# A nanobody on an acidic face of galactosyldiacylglycerol synthase

The surface this nanobody covers is formed by two helical stretches, a glutamate-rich loop and a nearby strand. Acidic side chains surround a hydrophobic patch of leucine, methionine and tyrosine. The target is galactosyldiacylglycerol synthase from a Gemmatimonadota bacterium, possibly just one domain of it.

Target: MIELSDKNTNQPLGTIDDGELRFLVNELEEESETDRDYYVNADTIDMLEADGAPVSLITLFRRILGSQAEEGLEIKWRRV

Starting nanobody: QVQLVESGGGLVRTGGSLRLSCAASGSDARIRFAKWYRQAPGLQREWIATIYRRGTARYASSVEGRFTGSRENEETVYLYLNNLEPEDTAVYYCEVFLFKEKQYYWGQGTQVTVSS

Co-folded model of the target and the binder:
Amino acid sequence: MIELSDKNTNQPLGTIDDGELRFLVNELEEESETDRDYYVNADTIDMLEADGAPVSLITLFRRILGSQAEEGLEIKWRRV
Amino acid sequence: QVQLVESGGGLVRTGGSLRLSCAASGSDARIRFAKWYRQAPGLQREWIATIYRRGTARYASSVEGRFTGSRENEETVYLYLNNLEPEDTAVYYCEVFLFKEKQYYWGQGTQVTVSS
């Protein structure tokens, strides 16, 4: 089970499964191993959807961002 | 230092075609996604296309079927403008979001003028 949290506040944002994490990593992972925090905004969610992301992942991200979709959010993940 | 340069604009007759290019330069300037906009004199800037990481594209209804977006590589995207008409006359802008910088960058714009 993978827990997502807000990088800046450490507030929990929800959980995803391994398949969802693998998709997210493949789409957002930088080539550098030093930056594993993911910036997600409305445009990023649209990209993930266009590239075939699981509906559950898209639904979660849209709920997390809510009215702040244009500003975006930095998220981090961990196994729990 | 990231620089974003659009090119490929020019004067073309009705029914003609152009290929616009948007190139990001700088250390590790890889495009996550790119958006194309255009702005005719006295009008608001209009979104016309988005090209995503894997090359999938979406279009505004005003240009769908005539314009095609594609990616050359991680640093360069194209917009092919076909069957151009005078109402397509505008400055065309590229806005990109880069992987490493996690920021939006705009180009200076490239003029497209379609004569009858």

All structures and binding effects here come from a prediction model, not from experiments. Numbering runs sequentially along each chain rather than following an antibody scheme. Each trial mutates the nanobody and is compared with the reference, the best design so far.

## The acidic rim and the area around Asp43

Trial 1, R32L+R53K+R54G, is predicted to leave binding about the same and is not kept. In CDR1, Leu32 retains contact with the target's Met47 but loses the arginine's hold on Leu28, Tyr39 and Thr44. In CDR2, Lys53 rests against the target's Glu27 without the former backbone hydrogen bonds. Gly54 gives up a salt bridge to Glu27 and gains a backbone hydrogen bond to Asp51. Gains and losses may cancel.

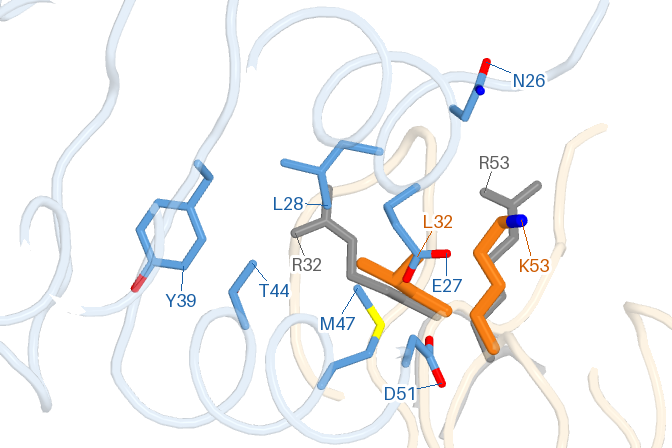
R53K and R32L near the target's Glu27, Leu28 and Met47, with old side chains gray, new ones orange and target residues blue. These views use one predicted model apiece and draw its polar contacts as dashes; a bond that most other predictions lack is treated as absent in the text.

Trial 2, F33S+F97W+Y104S, is disfavored by the calculation. In the reference, the binder's Phe33 lies against the target's Asp43, Phe97 against Tyr39, and Tyr104 hydrogen-bonds to Asn41 and Asp43. The variant cannot be placed reliably, but replacing two rings with small serines plausibly removes support around Asp43.

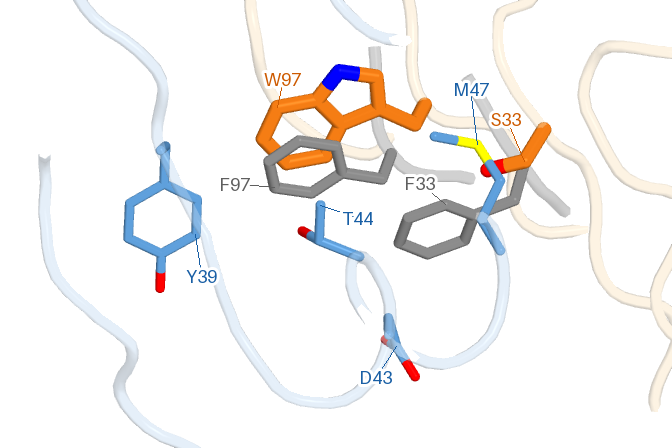
F33S and F97W beside the target's Tyr39, Asp43, Thr44 and Met47.

Trial 3, F33Y+T56R+K102A, is expected to hurt binding. Tyr33 adds a hydrogen bond to the target's Asn41 and contact with Thr44 and Met47. Arg56 bonds to the backbone of Ala50, which threonine only grazed, and Ala102 still touches Tyr39. These contacts do not explain the setback.

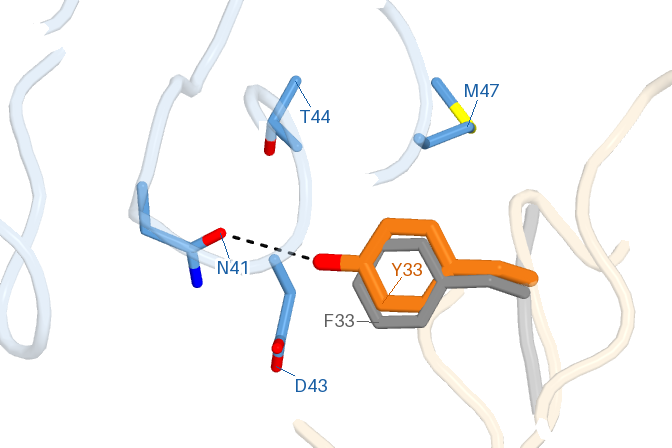
F33Y among the target's Asn41, Asp43, Thr44 and Met47.

In trial 4, F33E+T56S+Y104Q is computed to be strongly unfavorable, and no dependable pose emerges. Glu33 would put a negative charge beside the target's Asp43, while Gln104 may not reproduce the tyrosine's hydrogen bonds. The starting design remains the reference.

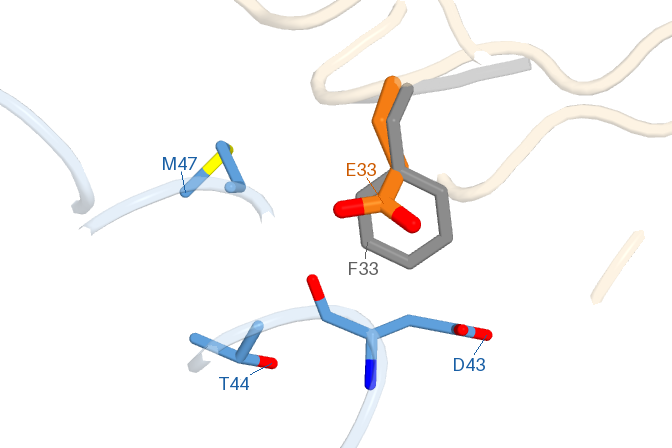
F33E near the target's Asp43, Thr44 and Met47.

## CDR1 and CDR3 around Leu28

Trial 5, R32L+T56P+F99L, is predicted to improve binding and becomes the reference. Leu32 sheds the arginine's hydrogen bonds and only brushes the target's Glu27, Leu28 and Met47. Leu99 takes over the phenylalanine's contact with Leu28, and Pro56 sits lightly by Ala50.

CDR2 also adjusts: the backbones of Arg54 and Gly55 now hydrogen-bond to the target's Asp51, while Arg53 gains Met47 and loses its bond to Asn26. Proline may help shape this loop, though no single mutation can be credited.

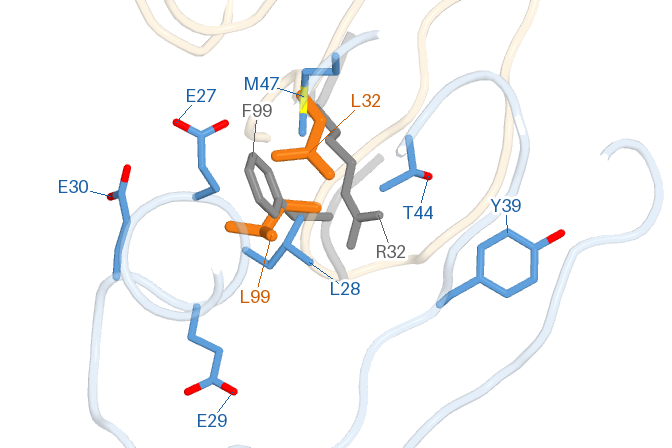
R32L and F99L near the target's Leu28, Glu30 and Met47.

The calculation favors trial 6, A29P+K35R+R53K, and all three mutations carry forward. Arg35 preserves the salt bridge to the target's Asp43, with a guanidinium group well suited to pairing with a carboxylate. Lys53 keeps the backbone bond to Glu27 and restores the one to Asn26, while the binder's Leu32 settles against Leu28 and Met47. Pro29, like the alanine before it, makes no lasting contact, but might stiffen CDR1.

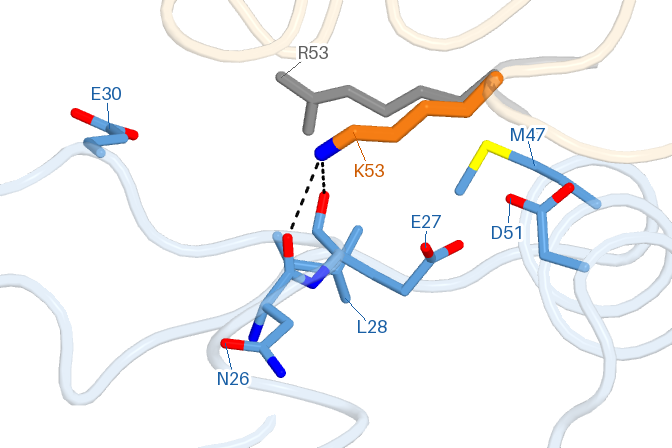
R53K beside the target's Asn26, Glu27 and Met47.

## CDR2 and the Met47 helix

Trial 7, Y52F+L99I+Y104A, is predicted to impair binding severely, leaving no trustworthy pose. The reference's Tyr52 lies on the target's Met47 and Ala50, and its Leu99 on Leu28 and Glu30. The first two changes are chemically modest, whereas Ala104 cannot make the tyrosine's hydrogen bonds to Asn41 and Asp43. That is a plausible cost, but not an isolated one.

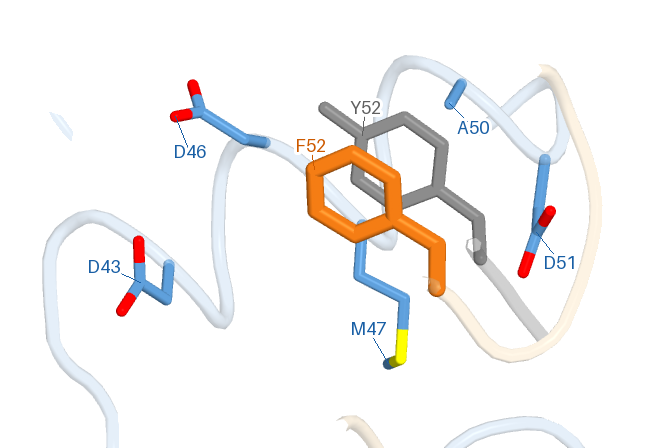
Y52F beside the target's Asp46, Met47 and Ala50.

Trial 8, Y52W+L99R+K102N, is strongly disfavored by the calculation. With no reliable placement, the reasons are guesses. Tryptophan may be too bulky against the target's helix, Arg99 brings charge to hydrophobic Leu28, and Asn102 shortens a side chain that lay on Tyr39.

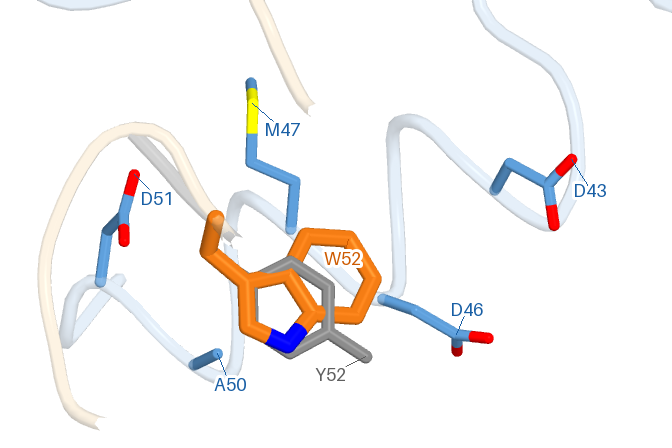
Y52W near the target's Met47 and Ala50, with the variant laid onto the reference pose.

For trial 9, R30E+L32A+Y52W, the computed effect is also very unfavorable, and the pose is uncertain. The binder's Arg30 had bonded to the backbone of the target's Glu30, and a glutamate could be repelled by that acidic loop. Ala32 offers Leu28 and Met47 less surface than leucine does. Trp52 recurs, again with other changes that obscure its role.

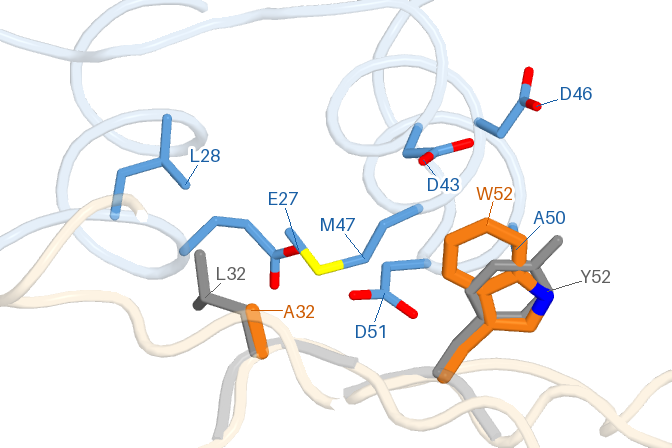
Y52W and L32A near the target's Leu28, Met47 and Ala50, overlaid on the reference pose.

## The side chains facing Asp43

Trial 10, F33V+R35I+K102R, is expected to hurt considerably, and the model finds no convincing pose. Ile35 cannot form the salt bridge to the target's Asp43, and Val33 is probably too small to span Asp43, Thr44 and Met47 as phenylalanine does. Arg102, at the position touching Tyr39, at least conserves charge.

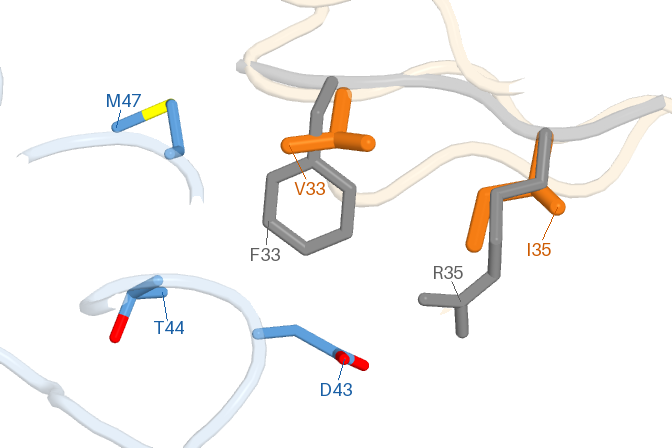
F33V and R35I by the target's Asp43, Thr44 and Met47, overlaid on the reference pose.

Trial 11, L32M+R35K+L99F, is computed to be unfavorable. Met32 still touches the target's Leu28 and Met47, and Lys35 still pairs with Asp43. Phe99 keeps Leu28 but loses the target's Glu30, as does the binder's Lys100, and the binder's framework Glu74 now sits near that same negative charge. A poorer fit along the acidic loop may account for the result.

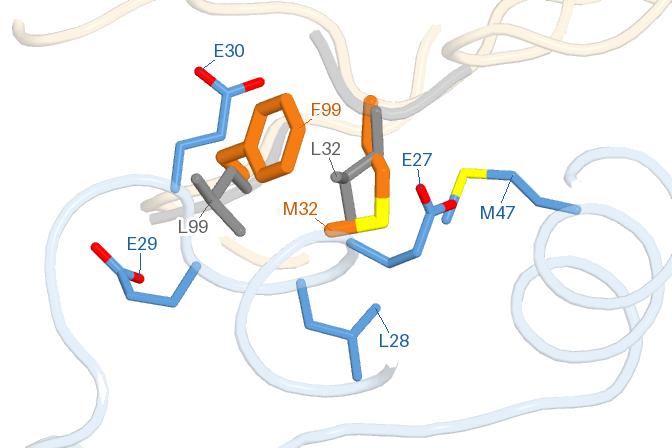
L99F and L32M near the target's Leu28, Glu30 and Met47.

Trial 12, F33I+Y52H+L99V, is predicted to impair binding, and the nanobody docks differently. His52 moves from the target's Met47 and Ala50 to Tyr39, Asn41 and Asp43. Ile33 keeps Asp43 and Met47 but loses Thr44, and Val99 has no stable partner. The smaller side chains seem unable to hold the earlier arrangement, so the trial 6 design stays the reference.

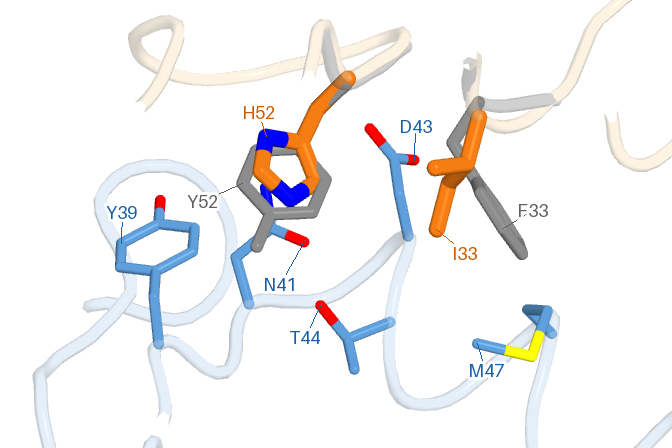
Y52H and F33I near the target's Tyr39, Asp43 and Met47, with the old binder laid onto the new pose.

## From Asp51 back across the helix

Trial 13, R54G+A57V+E101Q, is expected to help and becomes the reference. Gly54 keeps the backbone hydrogen bond to the target's Asp51 but gives up the arginine's packing there and its salt bridge to Glu27. The binder's Pro56 now rests on Ala50, while Lys53 loses its backbone bonds and its contact with Met47.

Neither position 57 nor 101 touches the target steadily, before or after, so contacts alone hardly explain the gain. Gln101 removes a negative charge, which may suit this acidic target. R54G was also part of the neutral trial 1, leaving its own contribution unclear.

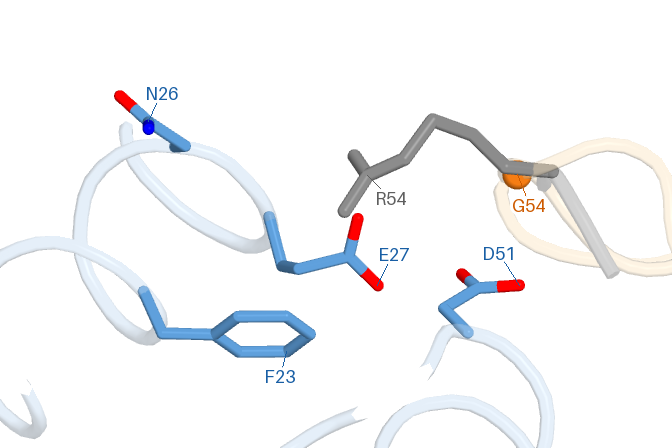
R54G near the target's Asn26, Glu27 and Asp51.

The calculation heavily disfavors trial 14, D28R+Y52V+Y104I, which yields no credible pose. The binder's Asp28 had no persistent contact to lose. Valine, however, probably cannot cover the target's Asp46, Met47 and Ala50 as Tyr52 does, and Ile104 has no hydroxyl for Asn41 and Asp43.

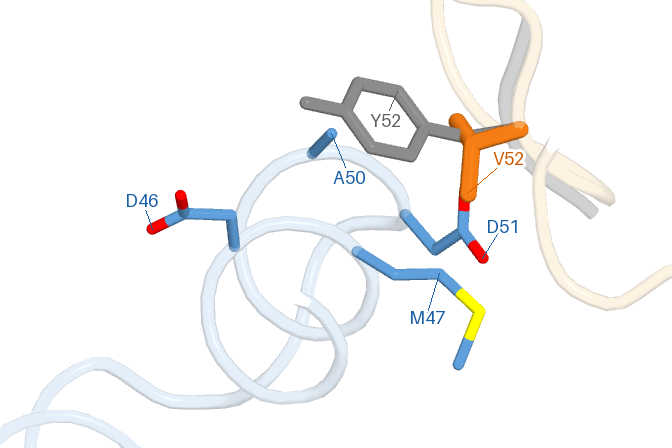
Y52V by the target's Asp46, Met47 and Ala50, overlaid on the reference pose.

Trial 15, R30N+F33D+L99D, is predicted to impair binding greatly, with no well-defined pose. Arg30 only skimmed the target's acidic loop in this reference. The likelier trouble is that Asp33 and Asp99 replace hydrophobic packing with negative charges, beside the target's Asp43 and Glu30 respectively.

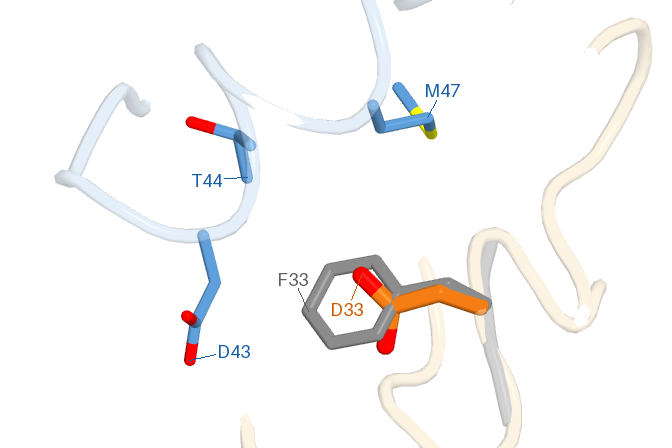
F33D by the target's Asp43, Thr44 and Met47, overlaid on the reference pose.

Trial 16, L32I+F33L+R35H, is computed to be highly unfavorable and cannot be docked with confidence. Ile32 and Leu33 stay hydrophobic but change the shapes presented to the target's Met47. His35, shorter than arginine and usually uncharged, is unlikely to sustain the salt bridge to Asp43.

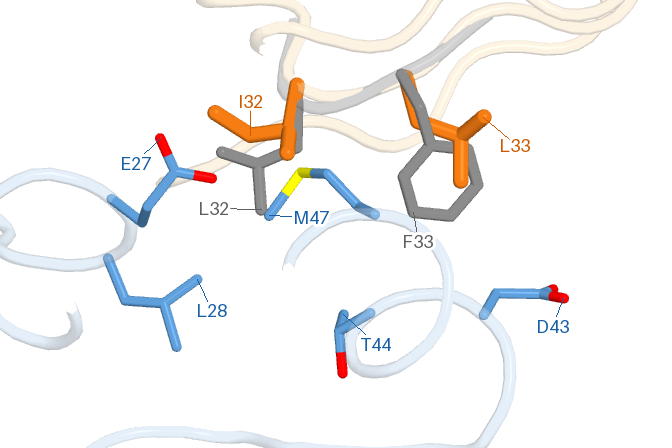
F33L and L32I near the target's Asp43, Thr44 and Met47, overlaid on the reference pose.

## The whole interface

The best design comes from trial 13 and carries A29P+R32L+K35R+R53K+R54G+T56P+A57V+F99L+E101Q. It is predicted to bind far better than the start, with moderate confidence in the modelled interface.

Final nanobody: QVQLVESGGGLVRTGGSLRLSCAASGSDPRILFARWYRQAPGLQREWIATIYKGGPVRYASSVEGRFTGSRENEETVYLYLNNLEPEDTAVYYCEVFLLKQKQYYWGQGTQVTVSS

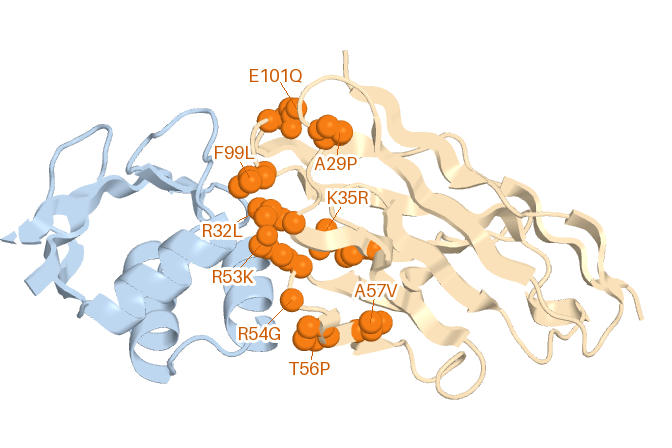
The final complex, with the target pale blue, the binder pale orange and side chains that differ from the start as orange spheres.

The predictions favor a positive residue at binder position 35, arginine in the best design, paired with the target's Asp43. Around it they favor aromatics: Phe33 over Asp43, Thr44 and Met47, Tyr52 along Asp46, Met47 and Ala50, and Tyr104 bonding to Asn41 and Asp43. Every trial replacing one of these three is disfavored, although always with other mutations present.

The favored design also places Leu32 against the target's Met47, Leu99 against Leu28, and Phe97 and Lys102 on Tyr39, with Lys102 forming a salt bridge to Glu30. In CDR2, Lys53 touches Glu27, while Gly54 and Pro56 fit against Asp51 and Ala50.

The predictions argue against shrinking the aromatics, removing the charge at position 35, or putting acidic side chains at 30, 33 or 99. Nor do they reward positive charge everywhere: the best design does without the starting arginines at 32 and 54, relying there on hydrophobic packing and a backbone hydrogen bond.